Engineer: The target is a DUF3077 domain-containing protein, with this sequence: MFEKRSQPPSTFEVAATMAAIESLHGTLSMARALVVTGRAIDLAGLDREAARLCAAVACLPGDSGRALLDPLQTLTREVDLLTGCMPRP

The starting binder is a nanobody, numbered sequentially along its chain: QVQLQESGGGLVQPGGSLRLSCAASGSIEIFLSMGWYRQAPGKQRELVAAILRGGGTDYADSVKGRFTISRDNAKNTVYLQMNSLKPEDTAVYYCTAIDTDADDIYWGQGTQVTVSS

Backbone model:
Amino acid sequence: MFEKRSQPPSTFEVAATMAAIESLHGTLSMARALVVTGRAIDLAGLDREAARLCAAVACLPGDSGRALLDPLQTLTREVDLLTGCMPRP
Amino acid sequence: QVQLQESGGGLVQPGGSLRLSCAASGSIEIFLSMGWYRQAPGKQRELVAAILRGGGTDYADSVKGRFTISRDNAKNTVYLQMNSLKPEDTAVYYCTAIDTDADDIYWGQGTQVTVSS
Repeated sequence: MFEKRSQPPSTFEVAATMAAIESLHGTLSMARALVVTGRAIDLAGLDREAARLCAAVACLPGDSGRALLDPLQTLTREVDLLTGCMPRP
Repeated sequence: QVQLQESGGGLVQPGGSLRLSCAASGSIEIFLSMGWYRQAPGKQRELVAAILRGGGTDYADSVKGRFTISRDNAKNTVYLQMNSLKPEDTAVYYCTAIDTDADDIYWGQGTQVTVSS
């Protein structure tokens, strides 16, 4: 009884959440590179987006969000560095 | 193992206010984020509000302007101020914390909020 090789919702949600984390991290890396060269970049709302992703990870069922904790910490570290609000490295 | 305990739930009339508290058994400054989720009978659990260690916040569209998340690091407590309550806010409210140092996500047991005339 094989219909489609659709993944269970939680597996799909984990992959989508990881992709969103990686996408925002790439955006932040680009923005940081531009800021370092003196380009003006609008950074409003990036910490809100990071909070949204933390919330999405926490909502993932079971232990499925555990694999995303390291990428998530890296992402939020980049937000802090970019905004100049510095927890120590 | 950190424990989270919610309090402040109860029965309230539409338009009323409640403040939920989530007390942690240890320092909350070490958590990457804390948040509030809710689940009504027969519905999926949904985000209500989240707050990052650095202060960034996010809210569900359905509660923006009515609910405010905050924290008091000295008391190891996160709050959810709920104003202008509606019957559709009726749910069990859960506190969560993400602890990347312990590689774990903590959940409280939940507190019931009922908005009914």

Analyst: All structures and outcomes here are computed predictions, not measurements.

Engineer: The first step is T100→S, in the binder's CDR3. Assess whether it damages binding.

Analyst: It doesn't; predicted binding is stable. T100 lies against the target's L69 and Q73 and hydrogen-bonds to Q73. Serine keeps the hydroxyl and that bond but, lacking the methyl, loses L69. The binder's D101 gains a hydrogen bond to Q73, which may compensate. The starting design remains the incumbent, our best so far.

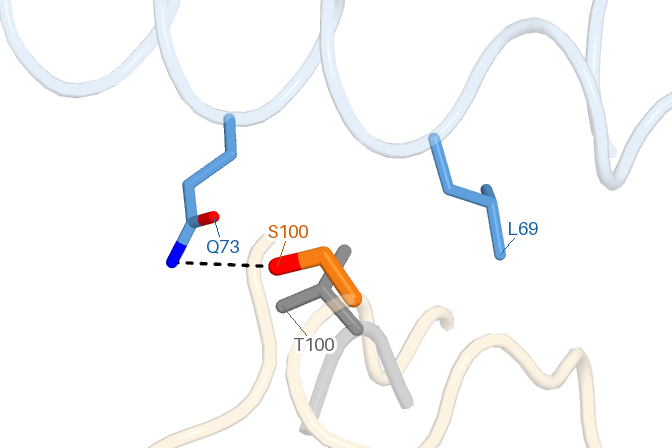
T100→S beside target L69 and Q73, with the old side chain gray, the new one orange and the target's residues blue. Throughout, dashed lines are the polar contacts of just the one model drawn; some don't hold up in repeat predictions, and the text doesn't count them.

Engineer: How would L32→I, in CDR1, change engagement with the target?

Analyst: It strengthens predicted engagement and is carried forward. Leucine touches the target's C54, L72, Q73 and T76, whereas isoleucine keeps just L72 and T76. The binder's I98 also loses target A58, but its R53 gains a salt bridge to target D80. Branching nearer the backbone may seat the loops more favorably while keeping a hydrophobic group against the helix.

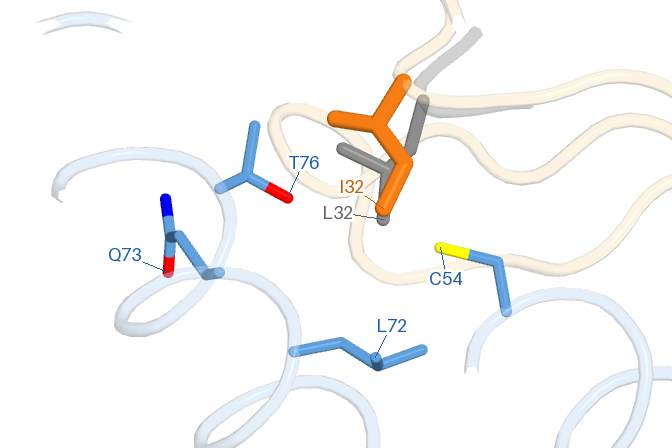
L32→I with target C54, L72, Q73 and T76.

Engineer: Describe how the L52→I variant, in CDR2, binds compared with the incumbent.

Analyst: It is predicted to bind more tightly and becomes the incumbent. Both side chains cover the target's A50, A51 and C54, a patch of small residues suited to an aliphatic partner. Isoleucine drops the contact with target D47 and adds nothing, so the contacts don't readily explain the gain.

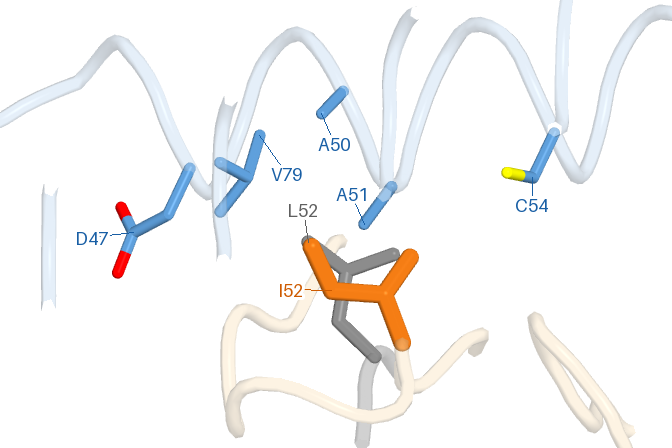
L52→I with target D47, A50, A51 and C54.

Engineer: Do D58→Y in CDR2, with I98→L and D104→E in CDR3, bring about stronger binding?

Analyst: Yes, stronger binding is predicted, and all three are kept. Y58 meets the same target residues as aspartate, R48, A51 and R52, with a broad ring that suits arginine side chains. L98 keeps target C54 and trades A58 for L69, while E104 preserves the salt bridge to target R66.

Elsewhere, the binder's I105 reaches target G65, its W107 reaches A58, and its I32 shifts from T76 to Q73, though the bridge from binder R53 to D80 disappears. No single mutation can be credited.

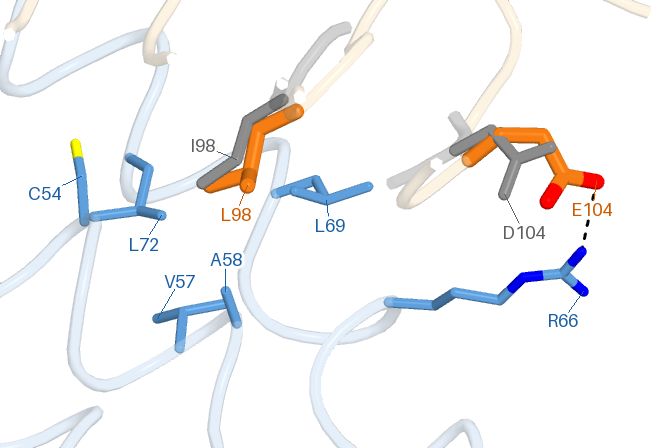
I98→L and D104→E with target C54, A58, R66 and L69.

Engineer: Assess whether L98→P damages binding.

Analyst: It does; predicted binding suffers, so leucine stays. L98 spans the target's C54 and L69, whereas proline only grazes L69. The binder's I32 also slides from target Q73 to T76. Proline is probably too short to fill this hydrophobic space, and it may distort the backbone.

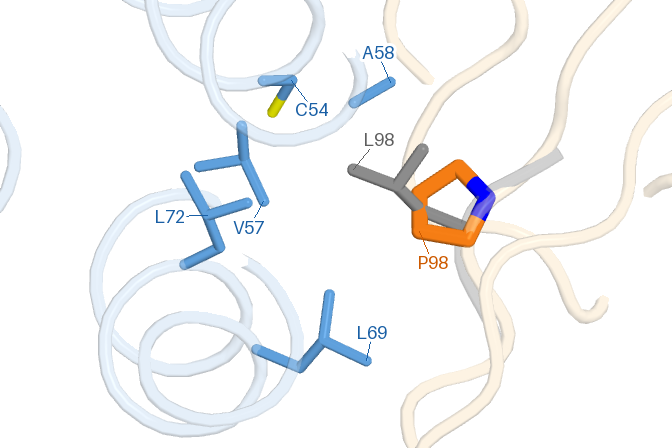
L98→P among target C54, V57, A58, L69 and L72.

Engineer: How would D101→N, in CDR3, change engagement?

Analyst: It leaves predicted engagement essentially unchanged, and the incumbent stands. Acid and amide alike only brush the target's Q73, so this charge seems to matter little. The salt bridge from binder R53 to target D80 returns without a clear benefit.

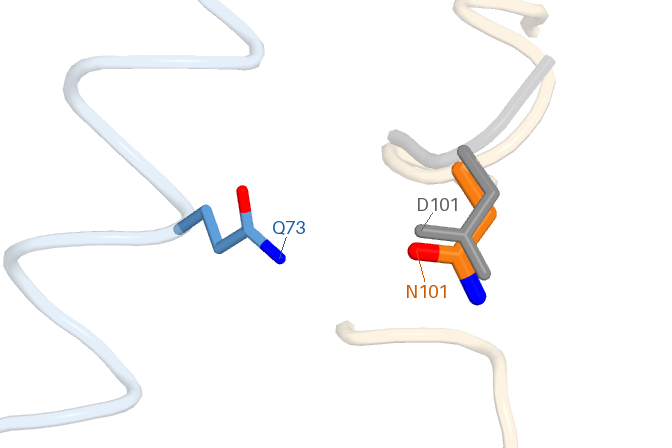
D101→N near target Q73.

Engineer: Describe how a variant with G56→S in CDR2, Y58→H and L98→I binds relative to the incumbent.

Analyst: It is predicted to bind more weakly and is set aside. S56 hydrogen-bonds to the target's D47, which glycine hardly reaches. However, H58 loses target R48, I98 exchanges L69 for L72, and binder I105 leaves G65. Added polar links from binder R53 to target D80 and binder D101 to Q73 don't rescue it. The smaller ring at 58 may contribute, but this step cannot separate the mutations.

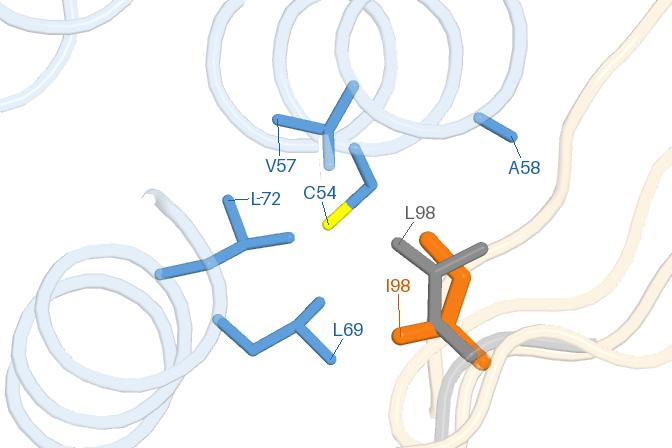
L98→I, one of this step's mutations, with target C54, L69 and L72.

Engineer: Do G56→S, Y58→N and T100→L together give stronger binding?

Analyst: No, predicted binding weakens sharply, and none is kept. The complex has no reliable arrangement, so I can't describe new contacts. Asparagine removes the ring that lies against the target's R48, A51 and R52, and leucine removes the hydroxyl that bonds to its Q73. Either could matter, as could losing glycine's flexibility.

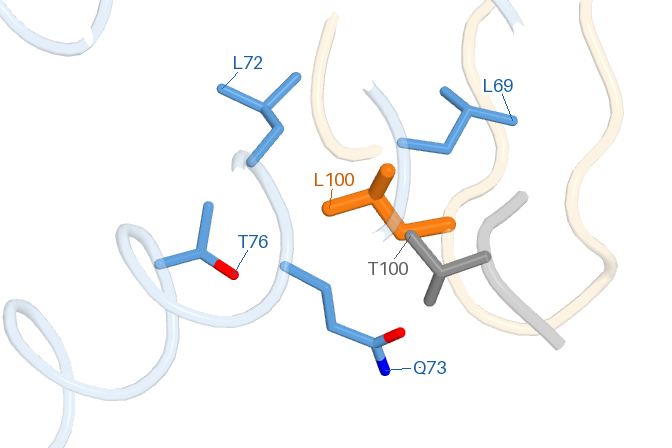
T100→L with target L69, L72, Q73 and T76.

Engineer: Assess whether L98→I alone damages binding.

Analyst: It doesn't; predicted binding holds about level, and the incumbent keeps L98. Isoleucine retains the target's C54 but loses L69. Binder I105 and W107 let go of target G65 and A58, while binder D101 gains a hydrogen bond to Q73. Either aliphatic shape seems acceptable, which points to G56→S, Y58→H or the combination as the cause of that earlier decline.

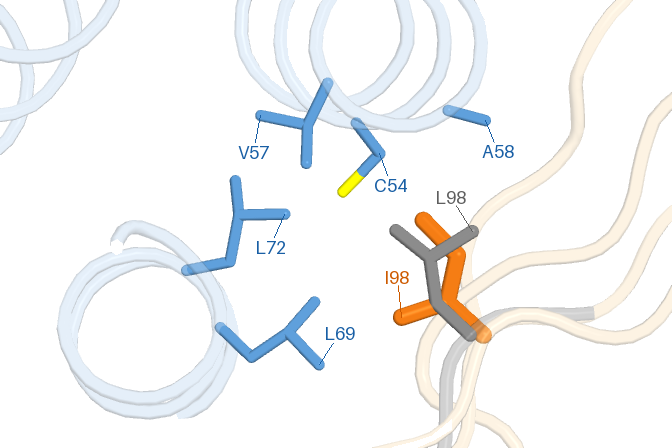
L98→I among target C54, V57, A58, L69 and L72.

Engineer: How would L98→Y change engagement?

Analyst: It greatly weakens predicted engagement and is dropped. No dependable binding geometry emerges. Leucine fits between the target's C54 and L69, and a long, rigid ring with a polar tip probably cannot. Together with the proline result, this suggests a space for a medium-sized hydrophobic side chain.

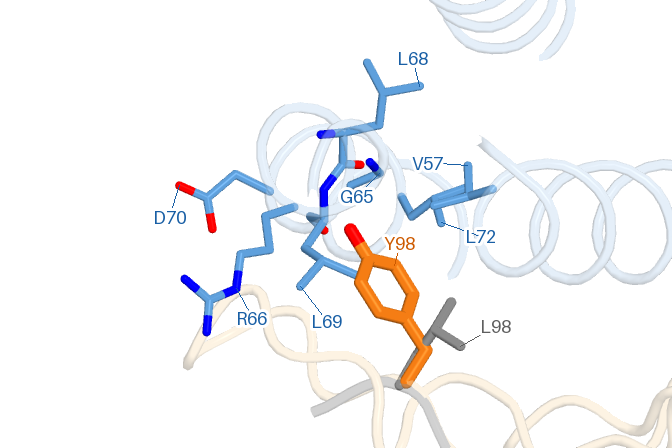
L98→Y laid onto the earlier design's pose, with target V57, G65, R66, L68, L69 and L72.

Engineer: Describe how T100→S binds when made in the present incumbent.

Analyst: It is predicted to bind more tightly and is adopted. Serine keeps threonine's contacts with the target's L69 and Q73, including the hydrogen bond to Q73, and adds one to D70. The binder's I32 also extends to target L69 and T76. This mutation made no clear difference in the starting design, so its value apparently depends on the intervening changes, which may position the hydroxyl to reach D70.

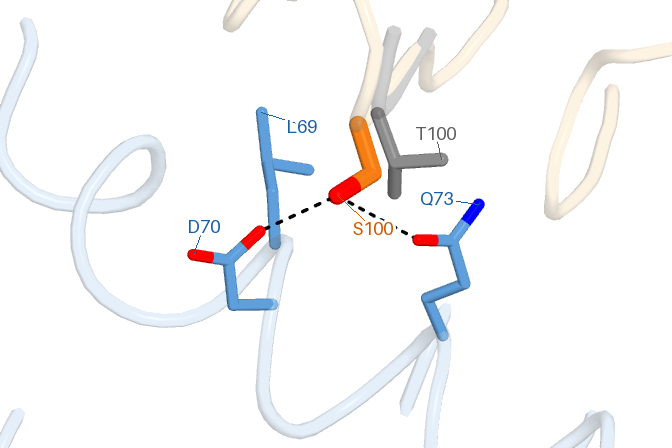
T100→S with target L69, D70 and Q73.

Engineer: Do I32→L, G56→S and Y58→D bring about stronger binding?

Analyst: No, predicted binding is far weaker, and the incumbent stays. L32 keeps the target's L72 and Q73 but loses L69 and T76, and binder S100 loses its bond to D70. S56 again hydrogen-bonds to target D47, and D58 forms a salt bridge with R52 while giving up R48. Lost packing may outweigh these new polar links, though the blame cannot be assigned to one position.

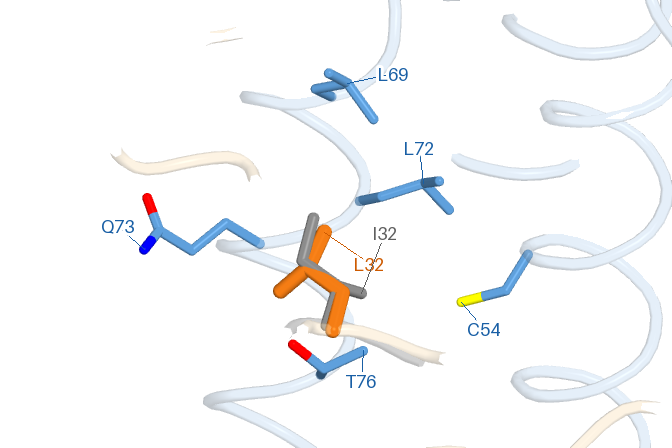
I32→L with target C54, L69, L72, Q73 and T76.

Engineer: Assess whether T57→A, in CDR2, damages binding.

Analyst: It doesn't; predicted binding is steady, and the mutation isn't retained at this step. Both residues merely skim the target's R48 and A51, so threonine's hydroxyl seems dispensable. New contacts from binder A50 to target A55 and binder I52 to target D47 make no evident difference.

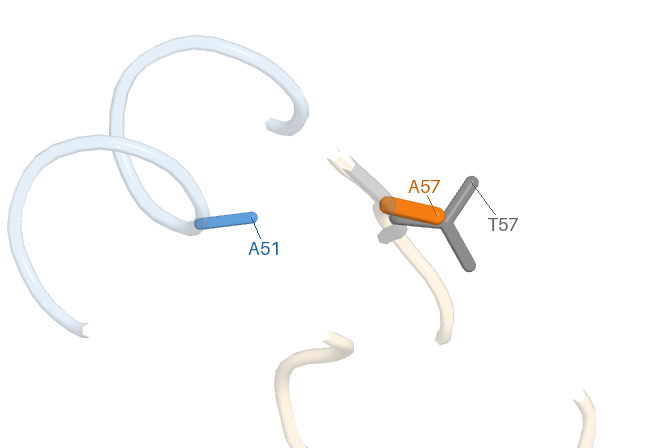
T57→A near target A51.

Engineer: How would T96→P, at the base of CDR3, change engagement?

Analyst: It weakens predicted engagement, so threonine stays. Neither residue has a lasting contact with the target, and binder S100 even gains a hydrogen bond to the backbone of target L69. The contacts don't explain the loss. Proline lacks a backbone NH and may disturb the strand supporting the loop.

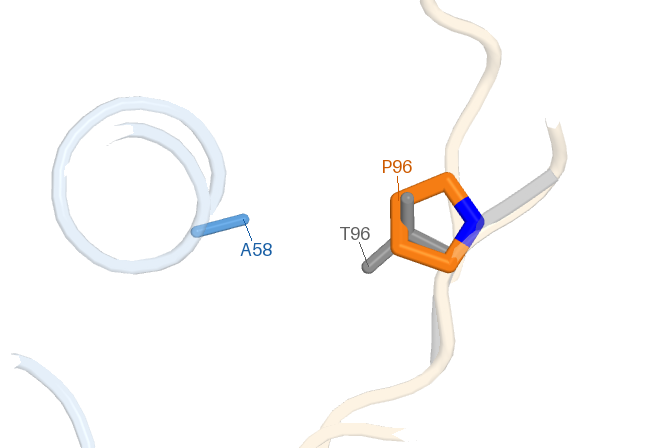
T96→P with target A58.

Engineer: Describe how a variant with G54→N in CDR2, T57→A and D103→N in CDR3 compares with the incumbent.

Analyst: It is predicted to bind more tightly, and all three go forward. Binder G54 scarcely reaches the target's D80, whereas N54 hydrogen-bonds to target D47 and T83 and rests against V79 and T83. The neighboring binder R53 gains hydrogen bonds to target Q73 and T76. In exchange, binder I52 moves from target C54 to D47, and binder S100 loses its bond to Q73.

A57 stays peripheral, and N103, like the aspartate, only grazes target R66 and L69. The new amide at 54 is the likeliest contributor, although it isn't tested alone.

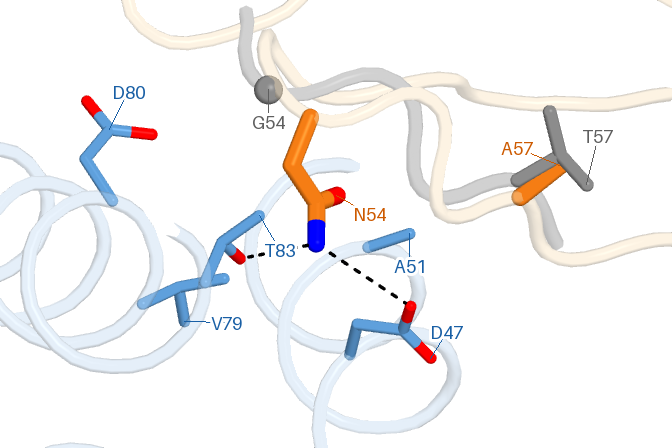
G54→N and T57→A with target D47, A51, V79, D80 and T83.

Engineer: Do I32→Q, A57→L and D101→E give stronger binding?

Analyst: No, predicted binding weakens, and they are discarded. I32 covers the target's L69, L72, Q73 and T76, while glutamine keeps only T76. L57 remains marginal, and E101 loses even aspartate's faint contact with target Q73. Binder R53 loses its bonds to target Q73 and T76, and binder N54 its bond to D47, with a few contacts gained elsewhere. A polar side chain facing the target's leucines is a plausible cause, but it isn't isolated.

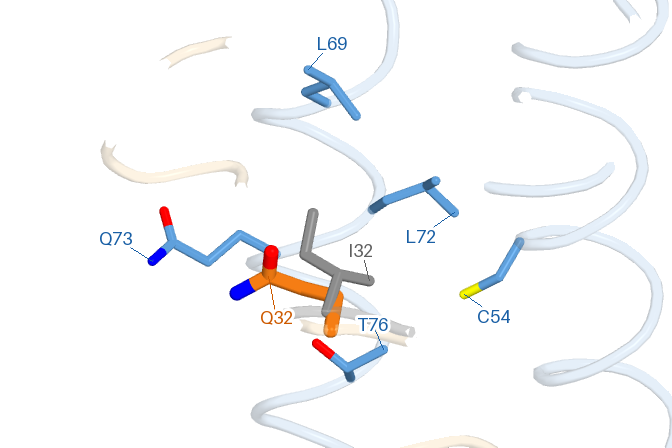
I32→Q with target C54, L69, L72, Q73 and T76.

Engineer: Assess whether I32→R, Y58→K and, in CDR3, I105→V damage binding.

Analyst: They do; predicted binding suffers severely, with no credible placement of the binder, so the incumbent stands. Arginine would bring a charge to the target's L69 and L72, lysine would face its positively charged R48 and R52, and valine shortens the side chain touching its G65 and L69. Any of these could contribute.

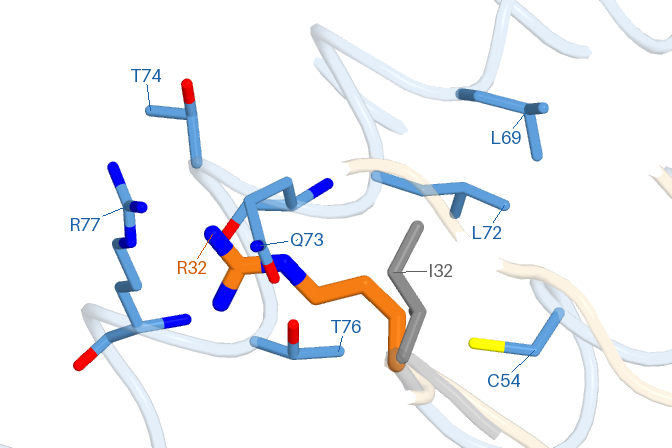
I32→R laid onto the earlier design's pose, with target L69, L72, Q73, T76 and R77.

Engineer: Which design is best overall?

Analyst: The one carrying L32→I, L52→I, G54→N, T57→A, D58→Y, I98→L, T100→S, D103→N and D104→E. It is predicted to bind far better than the start, with a confidently modelled interface.

Its sequence is: QVQLQESGGGLVQPGGSLRLSCAASGSIEIFISMGWYRQAPGKQRELVAAIIRNGGAYYADSVKGRFTISRDNAKNTVYLQMNSLKPEDTAVYYCTALDSDANEIYWGQGTQVTVSS

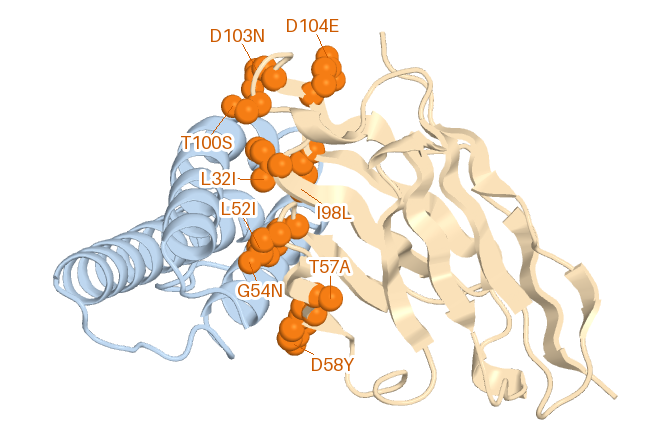
The final complex, with the target pale blue, the binder pale orange and side chains that differ from the start as orange spheres.

Engineer: What does this target want from a binder?

Analyst: The predictions favor medium-sized aliphatic side chains against its helices: isoleucine at binder 32 for target L69 and L72, isoleucine at 52 for A50 and A51, and leucine or isoleucine at 98 for C54. Binder S33, Y37, L47, I105 and W107 extend the contact over target C54, A55, A58, C59, G65 and L69, with Y37 also bonding to the A55 backbone. Tyrosine at binder 58 appears to suit target R48 and R52, though it only changes alongside other positions.

Around that packing, they favor well-placed polar groups: binder R53 for target Q73, T76 and D80, N54 for D47 and T83, S100 for D70, and an acid at 104 for R66. Binder positions 57 and 101 tolerate the modest changes tried singly.

They disfavor proline at binder 96 or 98 and tyrosine at 98. Less certainly, since the evidence comes from combinations, they disfavor polar or charged residues at 32, serine at 56 and replacing Y58. An extra hydrogen bond or salt bridge alone is no assurance of better predicted binding.